Changing a nanobody against a Corynebacterium helix-turn-helix regulator

The target was a helix-turn-helix transcriptional regulator from Corynebacterium.

Target sequence, possibly a single domain: MASDLPAEAPVRRYANWPNAHIEAHDPVMRKLQDFARNVQKLTLDGSYPSAKDLAEACGIPTSTITRIIRGEMIPTGRVIANIEVTTGKPLWPRHRSNRYGSQ

Starting nanobody, numbered sequentially along its chain: QVQLVESGGGVVQPGRSLRLSCAASGFLSTFPAIGWYRQAPGKQRELVARIWVSDGEINYADSVKGRFTISRDNSKNTMYLQMNSLKPEDTAVYYCAAGDWDLDGDPKWYWGQGTQVTVSS

This is the structural model for those sequences.
């Protein structure tokens, strides 16, 4: 399973993705983590009952949603935009940099 | 697996305060969501307060806004619910909860055993 992951997959660097502590020198991974957790919120708050329901609303495979959350792939800009447009929510972090600026 | 244990429930008069605590065996910081829910007799379990761990956003049920405060102490791996100005309508079993995804991408909530809060004159 792990040997089939892209070299750049976040979970290869941070095994507890998306809940891992991201090092201060790793701000791109912090942005990706924030996106993954924002997508998780959509099912945990009940807006979409499951990853499957969210994926169906977006017109994408369920595995795309679950792999992004698990850090098994980096989402493309198209996927990010698709999910934001579909849900009407700002999921890619623009104002969340507290992990590498606040300490 | 996480195990959650609530404490601090009891019987109080209207207008009084209680503070609930939730001790966890696993790190609460590893969950995307942690919070308090309650269930009154004959009713469905409902959200009271929730912290989104990644950004610290907090949500309260409308019925408790301004009266209840959720907080956490990561060094003690403990979550709290400060309940002020209690009303008889707050009578319920209060559950501490942690939410994550399972392997299939479905929401999975871990629940404590619950602690009874009774507000009566």
């Amino acid at each position: 399973m792990a040997s089939d992951l892209p070299a750049e997959a976040p979970v290869r660097r941070y095994a507890n993705w998306p809940n891992a502590h991201i090092e201060a020198h790793d701000p791109v991974m912090r942005k990706l983590q924030d996106f993954a957790r924002n997508v998780q919120k959509l099912t945990l708050d009940g807006s979409y009952p499951s990853a499957k329901d969210l994926a169906e609303a977006c017109g994408i495979p369920t595995s795309t949603i679950t792999r992004i959350i698990r850090g098994e792939m980096i989402p493309t800009g198209r996927v990010i935009a698709n999910i934001e447009v579909t849900t009407g929510k700002p999921l890619w972090p623009r104002h969340r940099s507290n992990r590498y600026g606040s300490q | 697996q996480v195990q959650l244990v609530e404490s601090g429930g009891g019987v109080v008069q209207p207008g009084r305060s209680l503070r609930l605590s939730c001790a966890a065996s696993g790190f609460l910081s590893t969950f995307p969501a942690i919070g308090w829910y309650r269930q009154a007799p004959g009713k469905q379990r409902e959200l009271v307060a929730r912290i989104w761990v990644s950004d610290g956003e907090i949500n309260y049920a409308d019925s408790v806004k301004g009266r209840f405060t959720i907080s956490r102490d990561n060094s003690k791996n403990t979550m709290y619910l400060q309940m002020n100005s209690l009303k008889p309508e707050d009578t319920a079993v209060y559950y501490c909860a942690a939410g994550d995804w399972d392997l299939d991408g479905d929401p999975k909530w871990y629940w404590g055993q619950g602690t009874q809060v009774t507000v009566s004159s």

All structures and outcomes were computational predictions, and none was measured experimentally.

Round 1 applied T30A/G99R/G105N to the starting nanobody, the first parent. Binder Thr30 and Gly105 made backbone hydrogen bonds to target Asn19 and Ala51, respectively, while Gly99 grazed target Leu44. Of the two designs, the parent was the better predicted binder. The variant could not be placed reliably on the target, and no single change could be blamed.

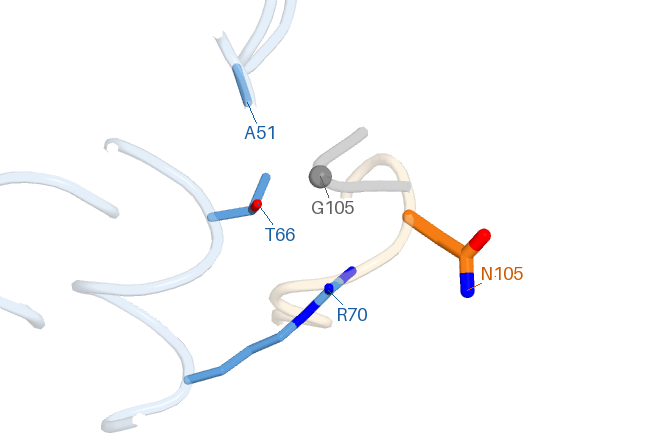
G105N overlaid on the parent's pose near target Ala51, Thr66 and Arg70, with the old residue gray, the new orange and the target's blue. Here and below, any dashes link polar atoms that lie close in one sampled model; some don't hold up in repeat predictions, and the text doesn't count them.

Round 2 tried F31D/W101N/G105L. Binder Phe31 brushed target Asn19, and Gly105 bonded to target Ala51. Trp101, in CDR3, lay against target Gln40, Thr43, Leu44, Ala51, Ile65, Thr66 and Ile69, hydrogen-bonding to Thr43. When these changes were introduced, predicted binding declined sharply. No dependable pose emerged. Losing the broad indole ring plausibly hurt, though its effect was not isolated.

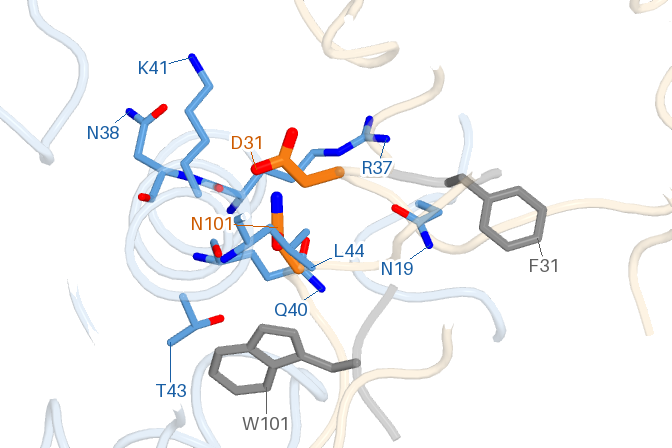
W101N and F31D overlaid on the parent's pose near target Asn19, Gln40, Thr43 and Leu44.

Round 3 made W52F in CDR2, where tryptophan rested on target Lys41, Leu44 and Asp45. According to the prediction, the binder became better at holding the target, and this variant became the parent. Phe52 touched the same residues, so the contacts did not explain the gain. The smaller ring may have fitted this helical surface more comfortably.

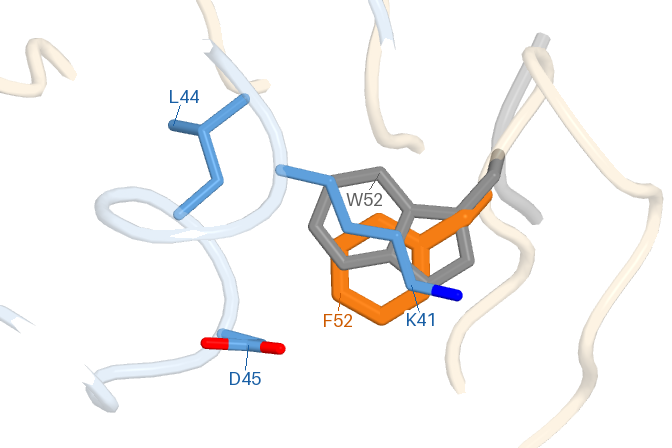
W52F beside target Lys41, Leu44 and Asp45.

Round 4 introduced P107Q at a CDR3 proline that sat against target Thr43. The variant was predicted to bind much less readily, and its placement was uncertain. Proline restricts the backbone, so it may have held the loop in a shape suited to the target.

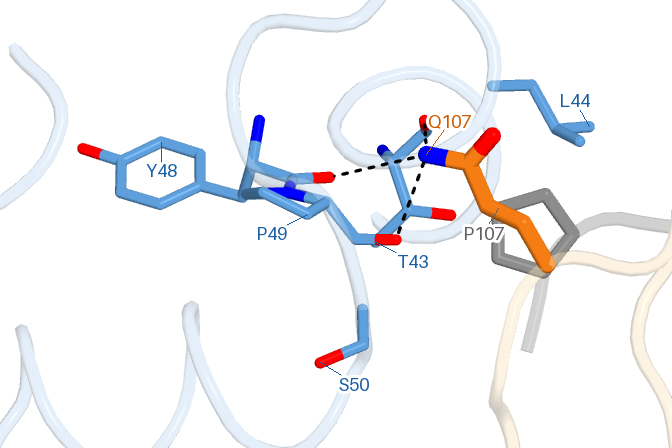
P107Q beside target Thr43, Leu44 and Pro49.

Round 5 combined V53I/D55F/I58T in CDR2. Val53 skimmed target Arg37, Asp55 formed a salt bridge with target Lys41, and Ile58 had no consistent contact. Predicted binding afterward was far weaker. No credible complex was found. The lost charge, the added bulk or an altered loop shape could each have contributed.

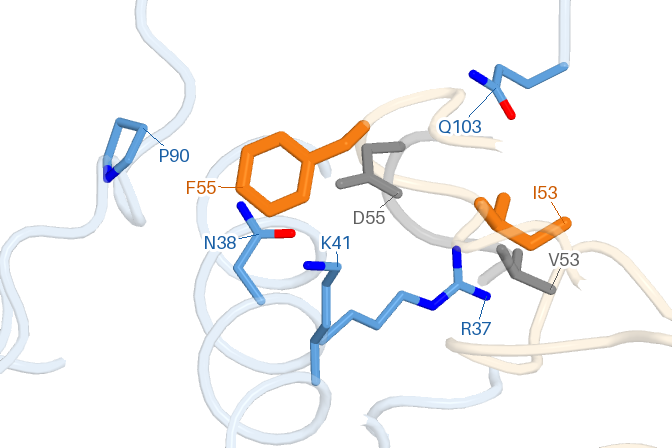
D55F and V53I beside target Arg37, Asn38 and Lys41.

Round 6 tested S54Y at a CDR2 serine that touched target Arg37 and hydrogen-bonded to target Asn38. The modelled interface bound about as well as before, and the parent was kept. Tyr54 still met Arg37 but bonded to target Asn19 instead, apparently an even trade.

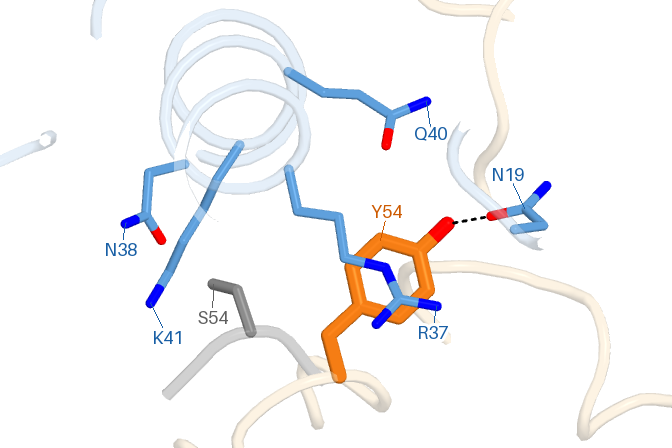
S54Y beside target Asn19, Arg37 and Asn38.

Round 7 tried P32L/S54D/E57Y. Pro32, in CDR1, rested on target Gln40 and Leu44, Ser54 met target Arg37 and Asn38, and Glu57 formed a salt bridge with target Lys41. Neither design was clearly the better predicted binder, so the parent stayed. Leu32 additionally reached Arg37 and Lys41, and Asp54 paired with Lys41 while Tyr57 found no lasting partner. Binder Phe52 lost target Leu44 and Asp45, and Trp101 also lost Leu44. Gains and losses may have cancelled.

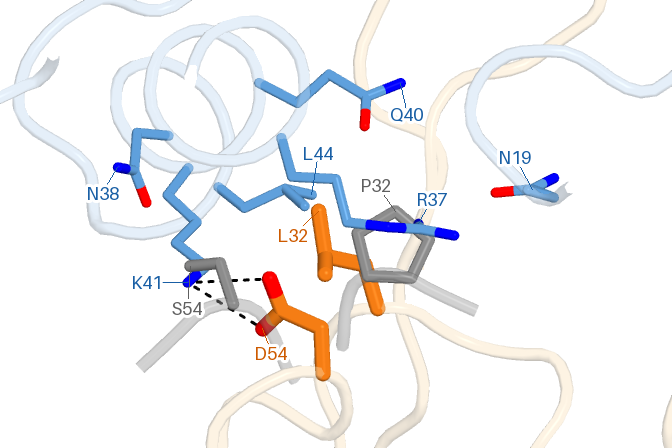
P32L and S54D beside target Arg37, Gln40, Lys41 and Leu44.

Round 8 made T30N in CDR1, where the parent's threonine leaned on target Asn19. With this change, predicted binding improved, and the variant became the parent. Asn30 touched target Asn19 and Ala20 and made a backbone hydrogen bond to target Arg37. Binder Pro32 also reached Arg37, although Trp101 lost target Leu44. Closer seating of CDR1 probably outweighed that loss.

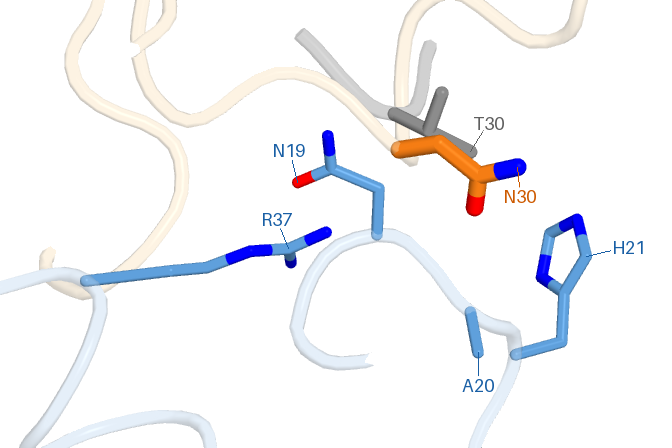
T30N beside target Asn19, Ala20, His21 and Arg37.

Round 9 introduced G105Y at the CDR3 glycine whose backbone bonded to that of target Ala51. The prediction made the variant far worse at holding the target. Tyr105 lay against target Thr66 and Arg70, but the Ala51 bond vanished. So did the bond from binder Leu103 to Arg70, along with the contacts of Trp101 with target Ile65 and Pro32 with target Arg37. A side chain here probably kept the two backbones apart.

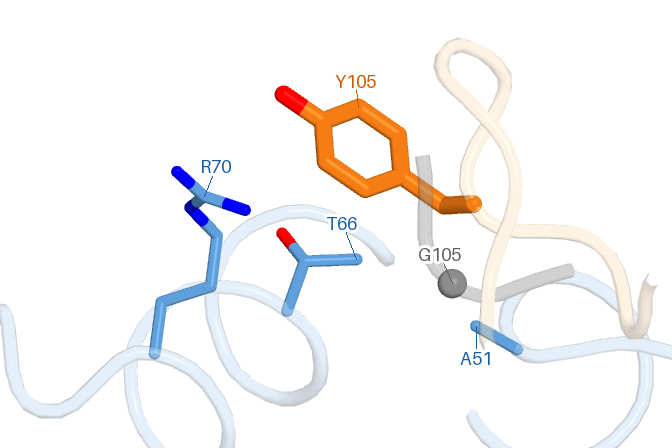
G105Y beside target Ala51, Thr66 and Arg70.

Round 10 combined N30F/P32Y/S54G. All three old residues contacted target Arg37. Asn30 also met target Asn19 and Ala20, Pro32 met target Gln40 and Leu44, and Ser54 bonded to target Asn38. The variant was expected to bind far less readily, and it had no trustworthy pose. Two aromatic rings may have crowded CDR1, or glycine may have loosened CDR2.

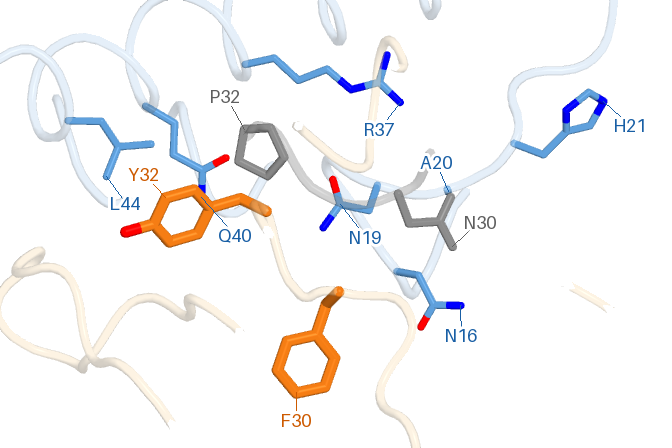
P32Y and N30F beside target Asn19, Arg37, Gln40 and Leu44.

Round 11 tested N30D/W101P/D106R. Asn30 contacted target Asn19, Ala20 and Arg37, Trp101 spanned target Gln40, Thr43, Ala51, Ile65 and Ile69, and Asp106 grazed target Ser50. Computed binding afterward was much weaker. Asp30 made a backbone hydrogen bond to Asn19, Pro101 reached only target Gln40 and Leu44, and Arg106 stayed peripheral. Binder Pro32 lost Arg37, and binder Asp100 lost a hydrogen bond to Gln40. Removing tryptophan was a likely cause, but the other changes could have shared the blame.

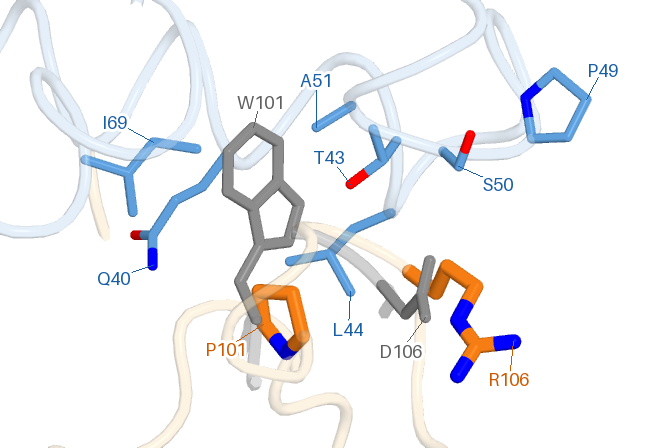
W101P and D106R beside target Gln40, Thr43, Leu44 and Ser50.

Round 12 tried D55S/L103I/D104Y. Asp55 paired with target Lys41, Leu103 made a backbone hydrogen bond to target Arg70, and Asp104 lightly touched target Ala51 and Thr66. The modelled interface bound better, and all three changes entered the parent. Ser55 gave up the salt bridge, while Ile103 and Tyr104 kept their predecessors' contacts. Binder Ser54 switched its hydrogen bond from target Asn38 to Asp34, and binder Glu57 settled against Lys41. This rearrangement may have helped, but no one change could be credited.

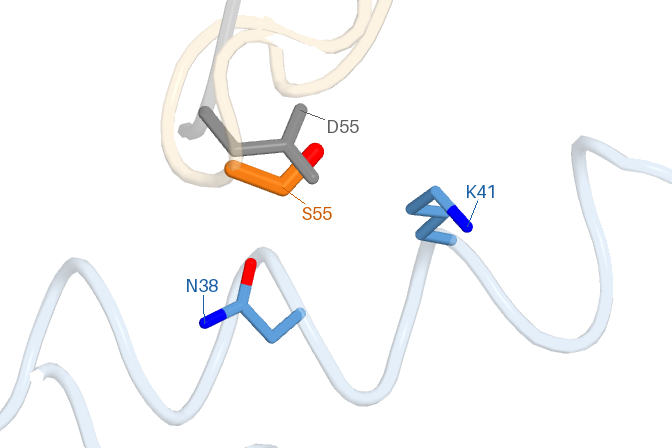
D55S beside target Asn38 and Lys41.

Round 13 made F52W, restoring tryptophan where Phe52 met target Lys41, Leu44 and Asp45. Of the two, the parent was by far the better predicted binder. Trp52 kept those neighbors, but binder Ser54 lost target Asp34 and binder Glu57 no longer packed against Lys41. The larger ring seemed to disturb the rest of CDR2, consistent with round 3.

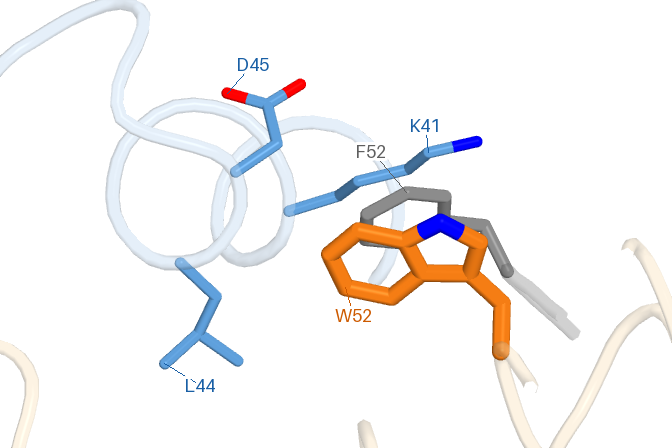
F52W beside target Lys41, Leu44 and Asp45.

Round 14 combined P32L/F52W/G99Y around target Leu44, which Pro32 and Phe52 pressed against and Gly99 just reached. When these changes were introduced, predicted binding fell steeply. The variant could not be positioned with confidence. F52W had been costly alone, and enlarging two more residues may have added crowding.

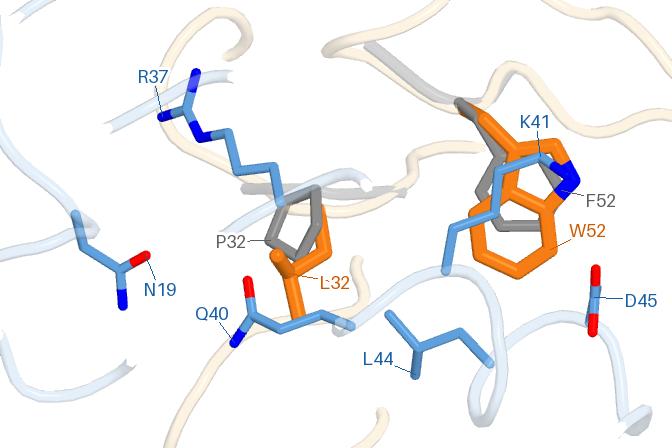
P32L and F52W overlaid on the parent's pose near target Gln40, Lys41, Leu44 and Asp45.

Round 15 tested G105L alone, at the glycine bonded to the backbone of target Ala51. According to the prediction, the binder held the target far less well. No reliable pose emerged. Since aliphatic leucine and aromatic tyrosine had both fared badly, this position probably lacked room for a bulky side chain.

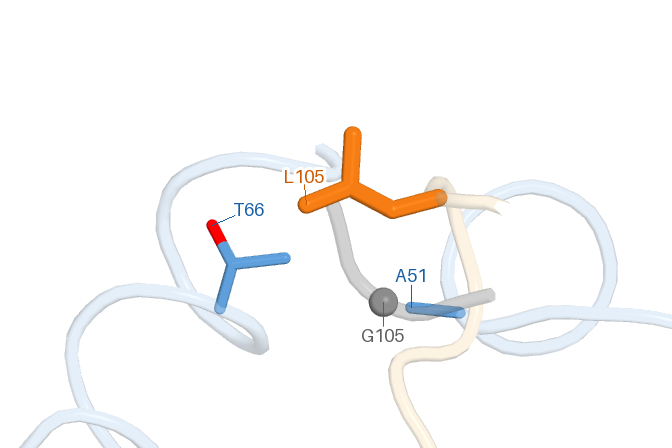
G105L overlaid on the parent's pose near target Ala51 and Thr66.

Round 16 introduced F52E, replacing the ring that lay across target Lys41, Leu44 and Asp45. The variant was predicted to bind much less readily, and its contacts were uncertain. Glutamate could in principle pair with Lys41, but it probably covered Leu44 poorly and may have been repelled by Asp45.

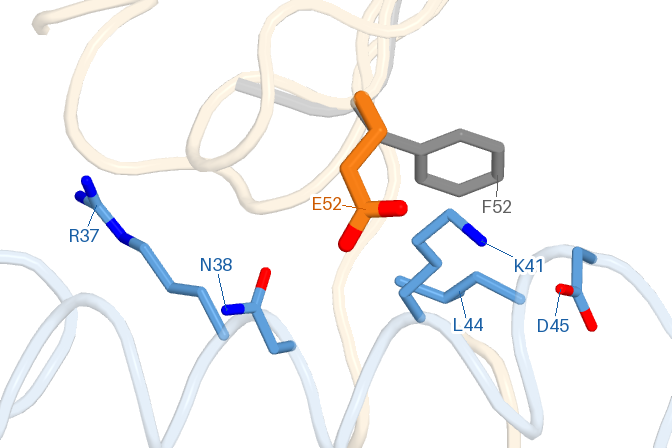
F52E overlaid on the parent's pose near target Lys41, Leu44 and Asp45.

Round 17 made P107R, where the proline now touched target Thr43 and Pro49. Predicted binding afterward was far weaker, with no convincing placement. As with glutamine, a long, flexible, polar side chain seemed a poor substitute for the compact ring.

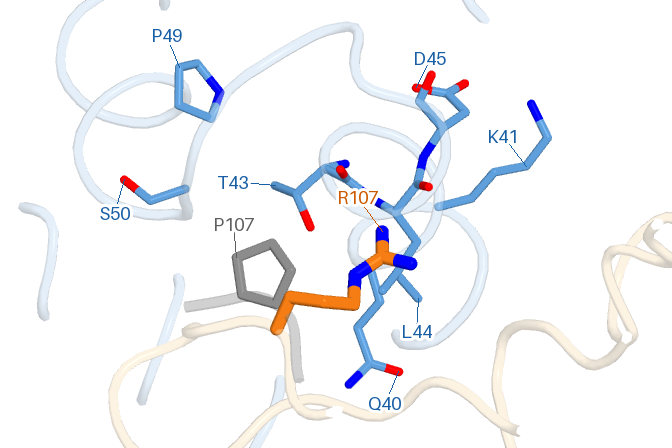
P107R overlaid on the parent's pose near target Thr43, Leu44 and Pro49.

Round 18 tried F52Q at the ring facing target Lys41, Leu44 and Asp45. This variant was computed to bind far worse, and its pose was unresolved. Because glutamine is neutral, the result suggested that losing the nonpolar ring was costly even without charge repulsion.

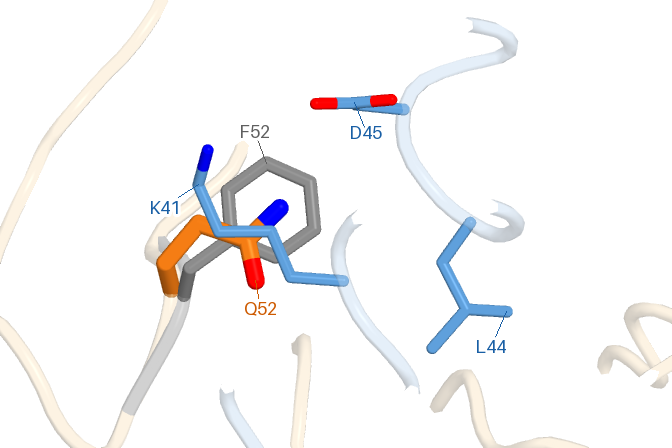
F52Q overlaid on the parent's pose near target Lys41, Leu44 and Asp45.

The best design overall was the round 12 variant, carrying T30N/W52F/D55S/L103I/D104Y. It was predicted to bind far better than the start, although confidence in its modelled interface was moderate.

Final sequence: QVQLVESGGGVVQPGRSLRLSCAASGFLSNFPAIGWYRQAPGKQRELVARIFVSSGEINYADSVKGRFTISRDNSKNTMYLQMNSLKPEDTAVYYCAAGDWDIYGDPKWYWGQGTQVTVSS

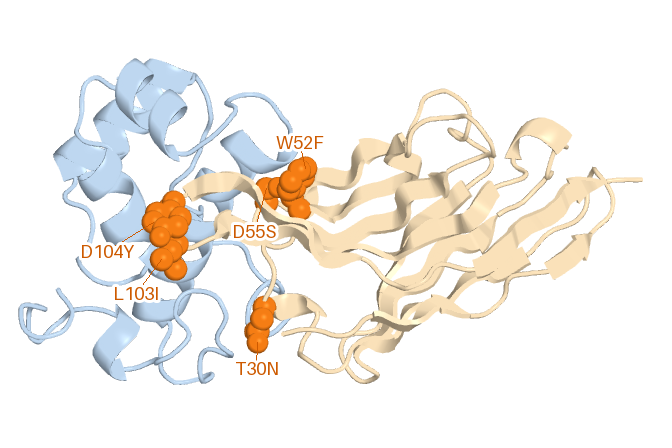
The final complex, with the target pale blue, the binder pale orange and side chains that differ from the start as orange spheres.

The predictions favored a binder that covered the target's helical surface from Asp34 to Asp45. In CDR3, that meant a backbone-bonding glycine at 105, a rigid proline at 107 and probably a broad tryptophan at 101, though that residue was never changed alone. Binder Asp100, Ile103 and Trp109 added contacts with target Gln40, Arg70 and Leu44, respectively. In CDR2, the predictions preferred a medium-sized aromatic ring at 52, accompanied by Glu57 pairing with target Lys41. Position 54 tolerated tyrosine, and the best design needed no acid at 55. In CDR1, they favored asparagine over threonine at 30, with Pro32 alongside it on target Arg37. They argued against bulk at 105, long polar residues at 107, and either a larger ring or a polar side chain at 52.